Designing a minibinder for a DUF952 domain-containing protein

The target, a DUF952 domain-containing protein from Pentapetalae: MSELVYRISTAKEWEELQSNGSSFGGDLDKSSAFIHLSKLDQVRSTLENFFLNSKEELYLLQIDAKKLGDGLVYEIVDGKNSFPHFYGPSRSFVPLPLDAVTKAEKLTLTDGRFSCSLLD

The starting binder, a helical design of 67 residues: LEELERLYREGRYIEFRRKAERLVREIERRTRSRRIKRLVERFRFAFALGYAKQAFAAFLDIMRAAQ

A model of the two together, with the target as the first chain:
């Protein structure tokens, strides 16, 4: 079973990824010059802490770590938790490839709880 | 606070993060409030996950709570 990493994406970002075959992500990804990703066990808390009031449609993207290769690096940035970050060669900035996305599911909010099949 | 809000509005997120973290570290060091400590964790987690808007919102919550 391949290692999996995840991205909570807006519908606009997901449309861009599909349309262009790749995406440089959102504003912070571009400012940082790498793509921010998450582990599965970080997804539910992220949605509950940050996205309950979101006005945008959200998708959970499942991403195959093998397709990201050596560019996928787990980094400790808050002194406690490691987070998957995707870099290009020599810490260059490269886009997230559509080919790495194995599933994309719309997140549905019901009674204060997000759901999709990737979360259960 | 006005300088940091300007940095965020101008899209200067790395500079915003750096300067905001200096203030947040001082507040975290001095506080006994569990609420403030949770807000600090949220601020850092949002940046770690790549969510600048949510990190900025958490930063404003920290500043309000620390008044």
């Amino acid at each position: 079973m391949s290692e999996l990493v995840y991205r909570i994406s807006t519908a606009k970002e997901w449309e861009e990824l599909q349309s262009n075959g790749s995406s440089f992500g959102g504003d912070l990804d571009k400012s940082s010059a790498f793509i921010h990703l998450s582990k599965l066990d970080q997804v539910r808390s992220t949605l509950e802490n940050f996205f309950l009031n979101s006005k945008e449609e959200l998708y959970l993207l499942q991403i195959d770590a093998k397709k990201l290769g050596d560019g996928l690096v787990y980094e400790i940035v808050d002194g406690k938790n490691s987070f998957p970050h995707f870099y290009g060669p020599s810490r260059s900035f490269v886009p997230l490839p559509l080919d790495a996305v194995t599933k994309a599911e719309k997140l549905t909010l019901t009674d204060g709880r997000f759901s999709c099949s990737l979360l259960d | 606070l006005e300088e940091l809000e300007r940095l965020y509005r101008e899209g200067r997120y790395i500079e915003f993060r750096r300067k905001a973290e200096r203030l947040v570290r001082e507040i975290e060091r001095r506080t006994r409030s569990r609420r403030i400590k949770r807000l600090v964790e949220r601020f850092r987690f949002a940046f770690a996950l790549g969510y600048a808007k949510q990190a900025f919102a958490a930063f404003l919550d920290i500043m309000r709570a620390a008044q």

The site on the target combines the hydrophobic side chains of Leu28, Phe50, Phe51, Val77 and Phe83 with polar neighbours such as Ser31, His36, Thr46, Asn49 and His85, and the acidic Asp27, Glu75 and Asp78. The binder meets it with its second, third and fourth helices and the loop between the last two. Nothing here has been measured; structures and outcomes alike are computed predictions. Each round mutates one binder residue in the baseline, the best design so far, and only improvements are carried forward.

Can you tell me whether Arg42→Met improves or worsens binding to the target? It improves predicted binding and enters the baseline. On the third helix, Arg42 rests on the target's Phe50 and hydrogen-bonds to the backbone of its Asn49. Methionine gives up that bond but lies against both residues. A flexible, uncharged chain may suit this partly aromatic surface better than a charged one.

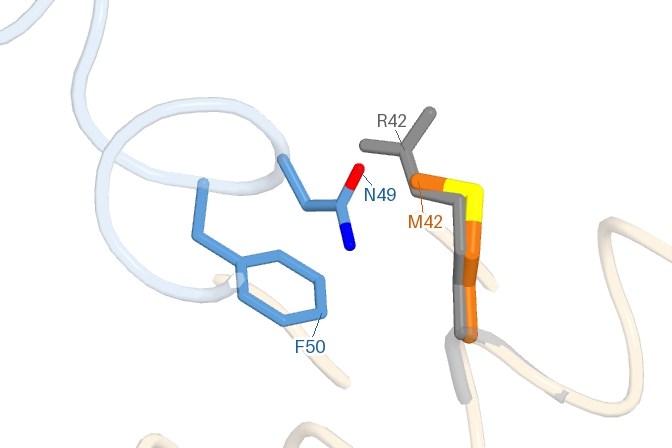
Arg42→Met beside target Asn49 and Phe50, with the old side chain gray, the new one orange and the target's residues blue. Only one of the repeated predictions is pictured each time, with dashes for its possible hydrogen bonds; a bond that most other predictions lack is treated as absent in the text.

Does the Gly50→Phe variant show enhanced affinity over the baseline? No, predicted affinity is greatly diminished. The binder's Gly50 sits in the loop, just grazing target Leu28 and His36, and with phenylalanine there the binder cannot be placed reliably. Glycine's sparse contact need not mean spare room: the ring may crowd the target or distort the turn.

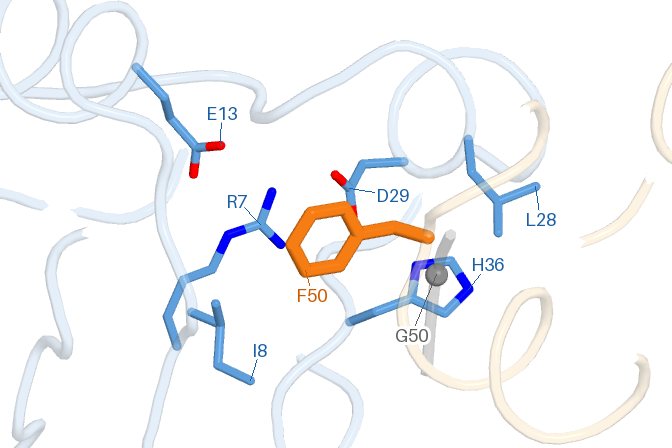
Gly50→Phe among target residues including Leu28, Asp29 and His36.

Tighter or looser binding after Leu49→Phe? Much looser, by prediction. Leu49, at the end of the third helix, nestles against target Thr46 and Phe83, whereas the variant has no dependable binding position. Both side chains are hydrophobic, so the trouble is probably the ring's size and shape.

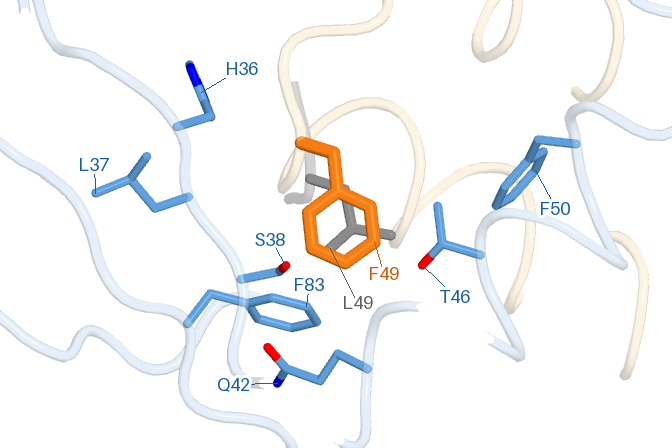
Leu49→Phe near target Thr46, Phe50 and Phe83.

I would appreciate your view: does Tyr13→Trp make the binder stick better? No, it makes predicted binding worse. From the second helix, Tyr13 lies across target Asp27, Leu28 and Ser31. Tryptophan leaves the binder's placement uncertain, perhaps because its double ring fits this stretch of target helix less neatly.

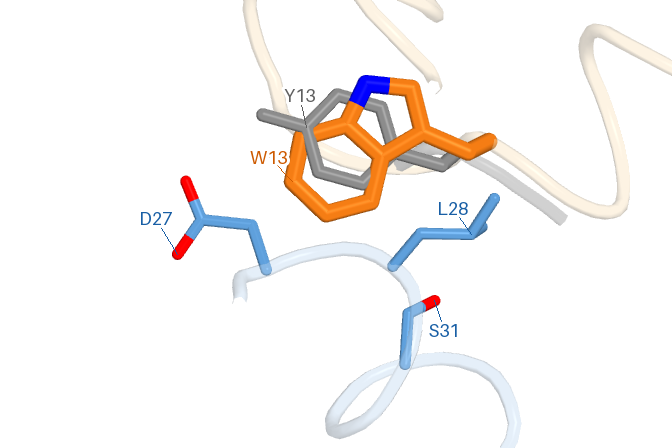
Tyr13→Trp with target Asp27, Leu28 and Ser31.

Does Tyr13→Glu improve or worsen binding? It worsens predicted binding sharply, and no reliable complex emerges. The mutation removes the ring that covers target Leu28 and would bring a negative charge near target Asp27, either of which could be responsible.

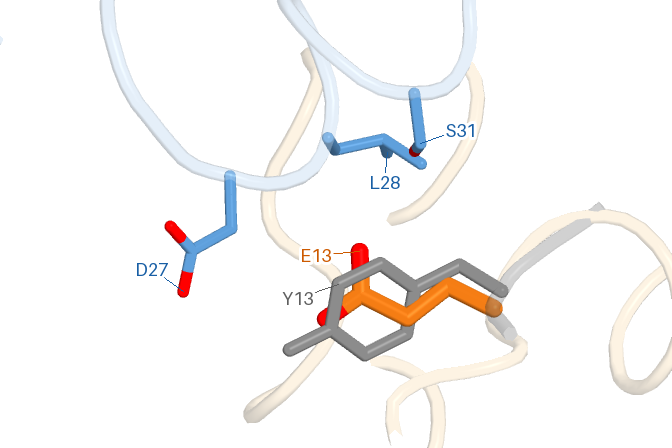
Tyr13→Glu with target Asp27, Leu28 and Ser31.

Is affinity enhanced over the baseline in the Met42→Phe variant? No, computed affinity falls steeply. Methionine's fit against target Asn49 and Phe50 gives way to a complex too uncertain to interpret. A rigid ring may be unable to follow the surface as the flexible chain does.

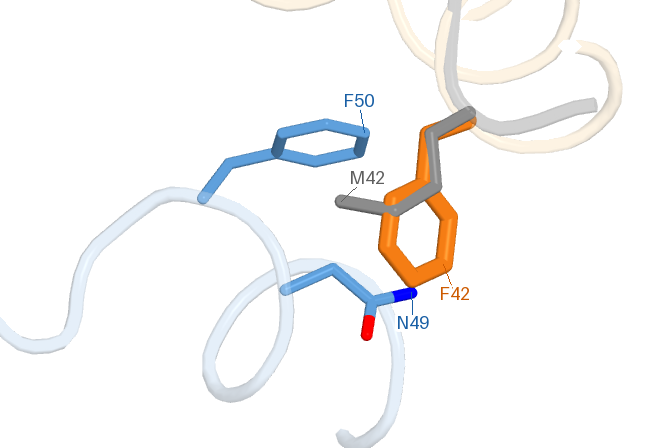
Met42→Phe beside target Asn49 and Phe50.

Tighter or looser after Ile14→Met? Tighter in the prediction, so Met14 joins Met42 in the baseline. On the second helix, Ile14 touches target Ser31, while methionine touches target Ser32 instead. The longer, unbranched chain may reach the surface more comfortably, and methionine generally suits helices, but this small shift in contact does not settle the cause.

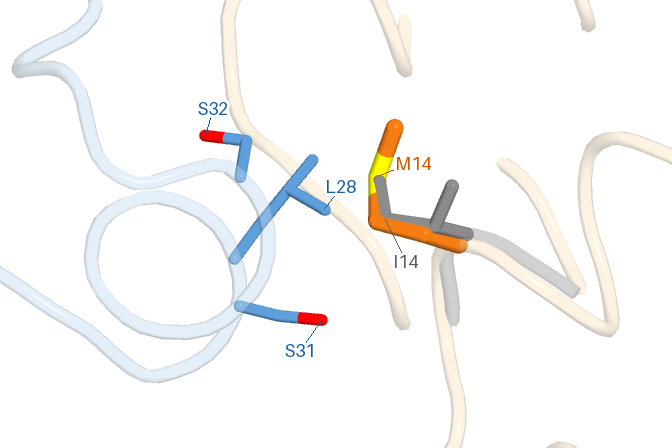
Ile14→Met near target Leu28, Ser31 and Ser32.

In your view, does Tyr51→Met make the binder stick better? No, modelled binding gets worse. The loop residue Tyr51 leans on target Thr46 and Phe51; methionine keeps both and also reaches target Phe50. Meanwhile the binder's Phe45 leaves target Asn81 and meets target Gln42. Touching more residues does not ensure a better fit, and tyrosine's ring or hydroxyl may supply something methionine lacks.

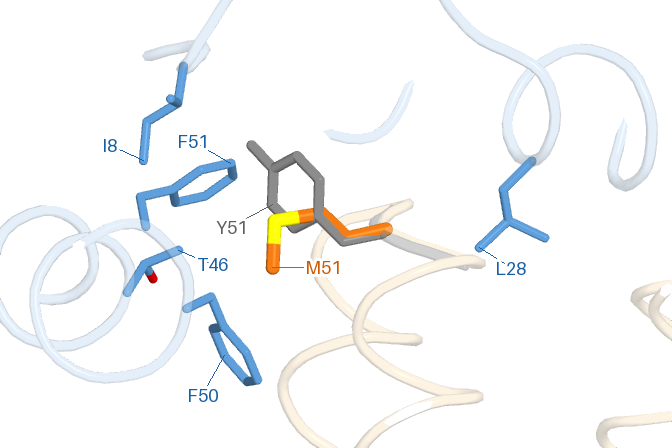
Tyr51→Met with target Ile8, Thr46, Phe50 and Phe51.

Can you tell me whether Phe47→Met improves or worsens binding? It is predicted to worsen it greatly. Phe47, on the third helix, presses against target Leu28, and the methionine variant finds no well-defined position on the target. A broad, flat ring probably covers that leucine better than a slender chain.

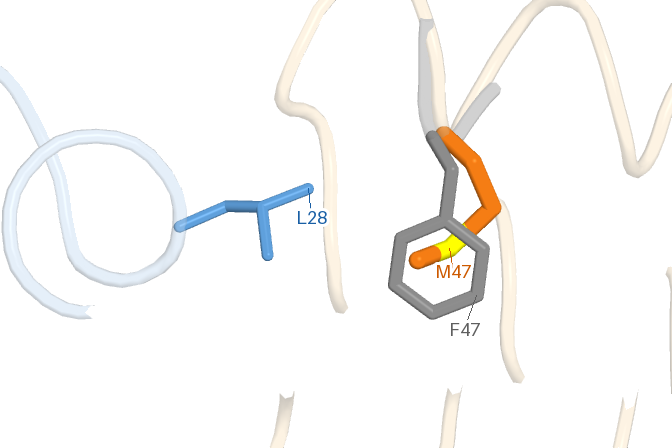
Phe47→Met beside target Leu28.

Does the Ala52→Leu variant show enhanced affinity? No, its expected affinity is diminished. At the start of the fourth helix, either residue touches target Leu28, but with leucine present the binder's Tyr13 loses its own contact with Leu28. The added bulk seems to displace a useful neighbour.

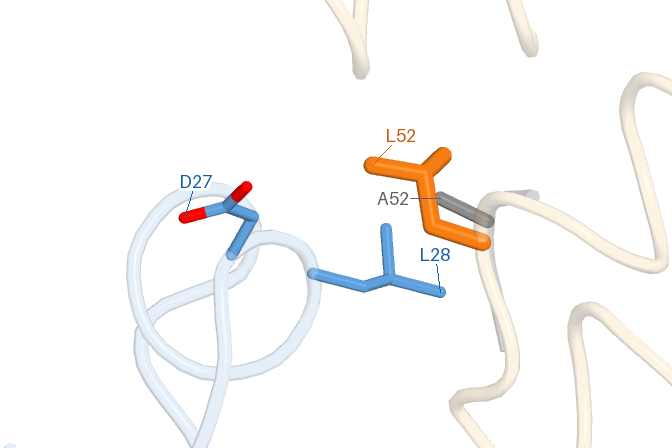
Ala52→Leu with target Asp27 and Leu28.

Tighter or looser binding after the reversion Met42→Arg? Looser, as modelled. Arginine keeps methionine's contact with target Phe50 but not the one with target Asn49, and a new contact between the binder's Arg44 and target Asp78 does not compensate. The preference for methionine seen in the first round thus holds with Met14 present.

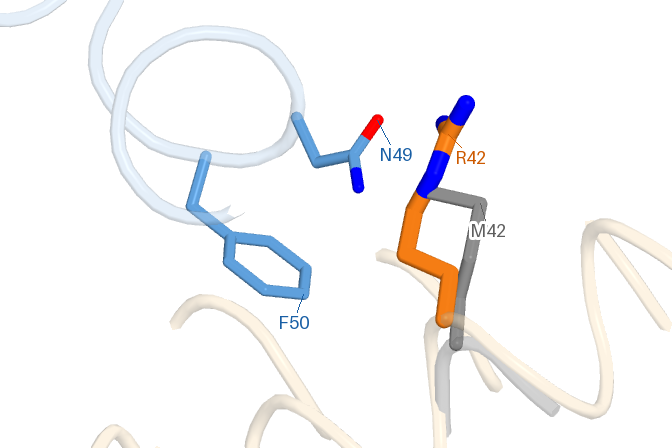
Met42→Arg beside target Asn49 and Phe50.

I would value your opinion: does Ala48→Met make the binder stick better? Yes, it improves predicted binding, and the baseline now carries Met48 as well. On the third helix, Ala48 touches target Val77 and Phe83 while its backbone hydrogen-bonds to target His85. Methionine preserves all this and extends along the target's Glu75 and His85, apparently filling space that alanine leaves open.

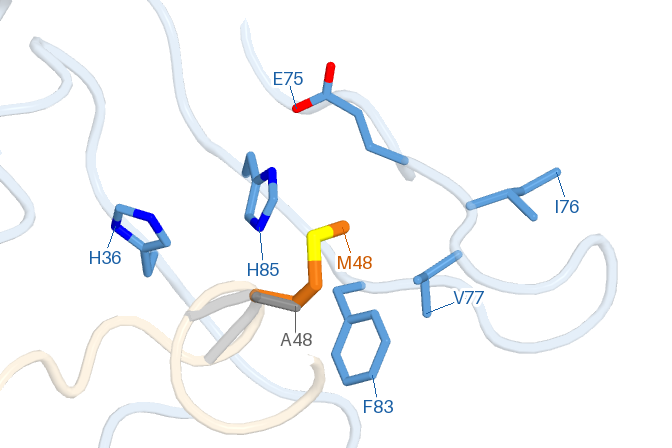
Ala48→Met among target Glu75, Val77, Phe83 and His85.

With Met48 in place, does Phe47→Met improve or worsen binding? Again it worsens predicted binding greatly. Methionine still meets target Leu28, but the backbone hydrogen bond from position 47 to target His36 disappears, and the binder's Ala52 parts from Leu28. The binder's Tyr13 gains a hydrogen bond to target Asp27 without rescuing the design. The ring may help seat the surrounding backbone.

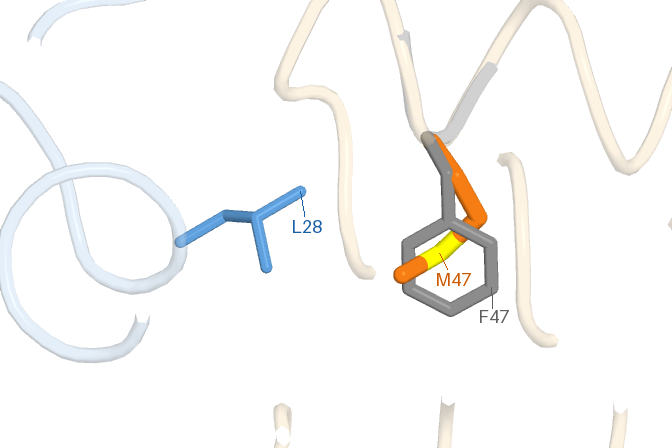
Phe47→Met next to target Leu28.

Does Gly50→Ser enhance affinity over the baseline? No, computed affinity is far lower. Glycine only brushes target Leu28 and His36, yet even this small replacement leaves the binding arrangement unresolved. Together with the phenylalanine result, this suggests that the loop needs either glycine's unusual backbone angles or the close approach allowed by having no side chain.

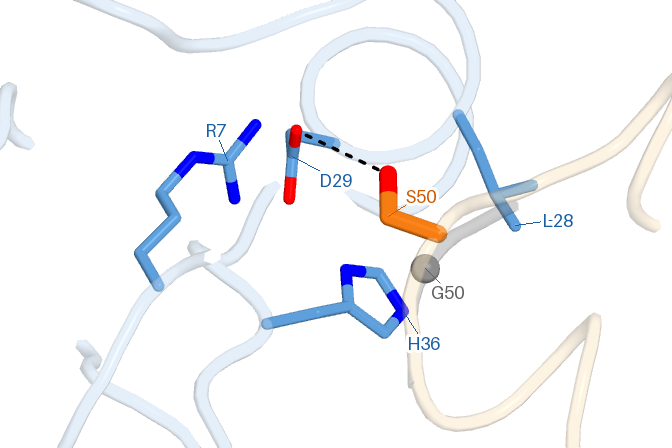
Gly50→Ser with target Arg7, Leu28, Asp29 and His36.

Tighter or looser after Gln54→Glu? Looser, the prediction says. On the fourth helix, Gln54 lies against target Phe50 and Phe51, while glutamate retains only Phe50. The two side chains are nearly the same shape, so the likely cost is putting a charge against a hydrophobic patch.

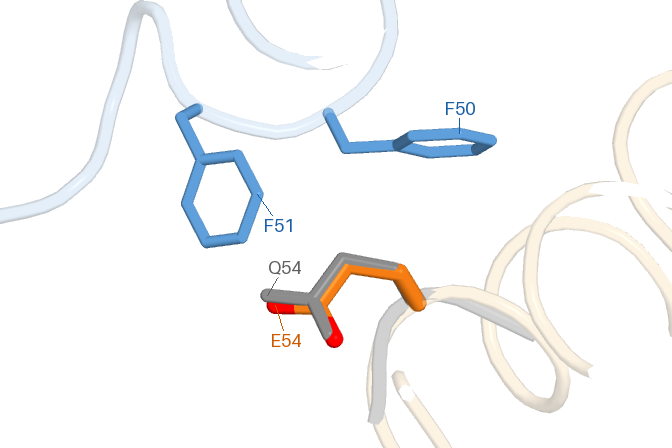
Gln54→Glu beside target Phe50 and Phe51.

Would you say Ala46→Trp makes the binder stick better? No, it makes predicted binding much worse. Ala46, on the third helix, already reaches target Phe50 with just a methyl group. The tryptophan variant yields no trustworthy complex, plausibly because there is no room for its rings.

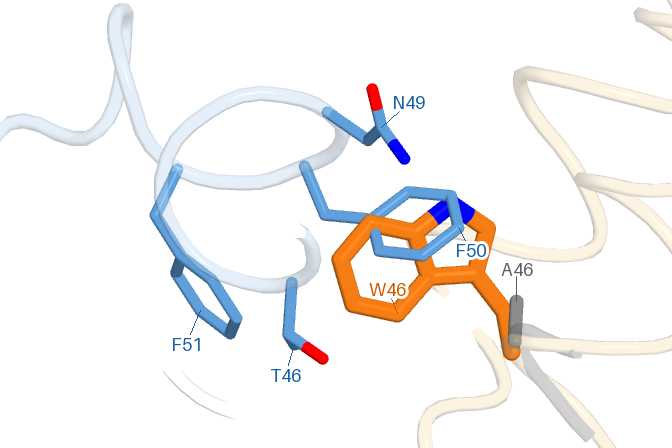
Ala46→Trp, laid onto the earlier design's pose, with target Thr46, Asn49, Phe50 and Phe51.

Can you tell me whether Leu49→Gln improves or worsens binding? It worsens modelled binding. Glutamine keeps leucine's contacts with target Thr46 and Phe83 and adds hydrogen bonds to target Ser38 and Thr46, while the binder's Arg44 picks up target Val77. The contacts alone do not explain the loss. Possibly the new bonds fail to repay the cost of taking an amide out of water.

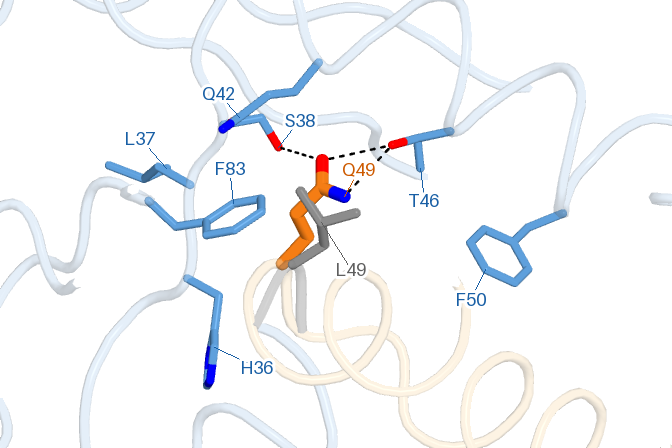
Leu49→Gln near target Ser38, Thr46 and Phe83.

Does Met42→Phe show enhanced affinity over the baseline that now includes Met14 and Met48? No, predicted affinity is again greatly diminished. This time phenylalanine can be placed, and it touches target Asn49 and Phe50 just as methionine does. The contacts offer no explanation, though a poorer fit of the rigid ring remains plausible.

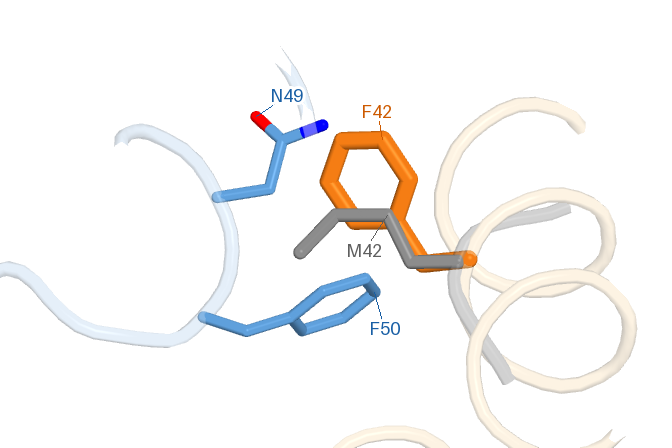
Met42→Phe with target Asn49 and Phe50.

Tighter or looser binding after Ala52→Gly? Far looser, by prediction. Without alanine's methyl group, position 52 hardly reaches target Leu28. The binder's Tyr13 also slips off that leucine, although it gains a hydrogen bond to target Asp27. Lost hydrophobic cover is a likely cause, and glycine may also destabilize the fourth helix.

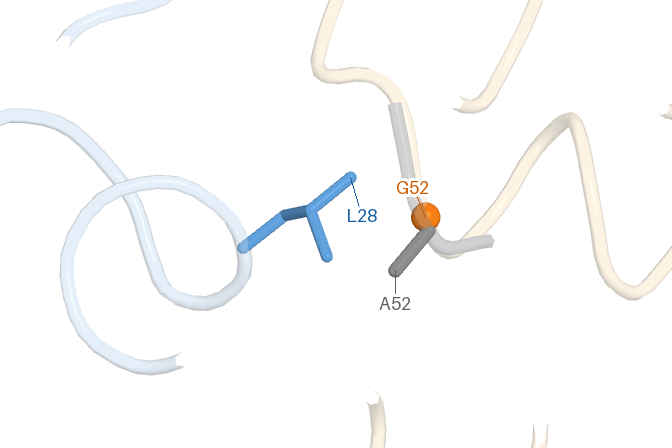
Ala52→Gly beside target Leu28.

The best design overall is Ile14→Met/Arg42→Met/Ala48→Met. It is predicted to bind far better than the starting binder, and its interface is modelled with confidence.

Its sequence: LEELERLYREGRYMEFRRKAERLVREIERRTRSRRIKRLVEMFRFAFMLGYAKQAFAAFLDIMRAAQ

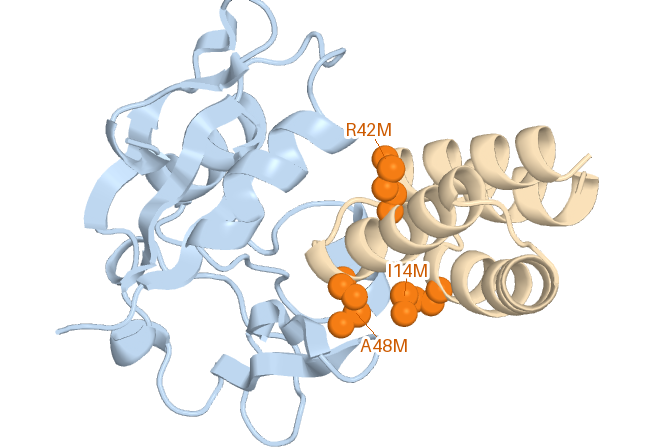
The final complex, with the target pale blue, the binder pale orange and the side chains of Ile14→Met/Arg42→Met/Ala48→Met as orange spheres.

Against this target, the predictions favor hydrophobic side chains closely matched to the space available. Target Leu28 is best covered by the binder's Tyr13, Phe47 and small Ala52, with Met14 nearby on target Ser32. Around target Phe50 and Phe51, the preferred binder residues are a flexible Met42, a small Ala46, an aromatic Tyr51 and a neutral Gln54. Target Phe83 is met by the binder's Phe45, which was never varied, a long Met48 and an aliphatic Leu49. Hydrogen bonds complete the modelled interface, from the binder's backbone at 47 and 48 to target His36 and His85 respectively, and from the binder's Tyr51 to the backbone of target Ile8.

The predictions also favor keeping glycine at binder position 50. They argue against aromatic rings at 42, 46 and 49, a larger ring at 13, methionine in place of the rings at 47 and 51, and either growing or shrinking Ala52. They likewise disfavor negative charge at 13 and 54, arginine at 42, and a polar amide at 49, even though that amide adds hydrogen bonds.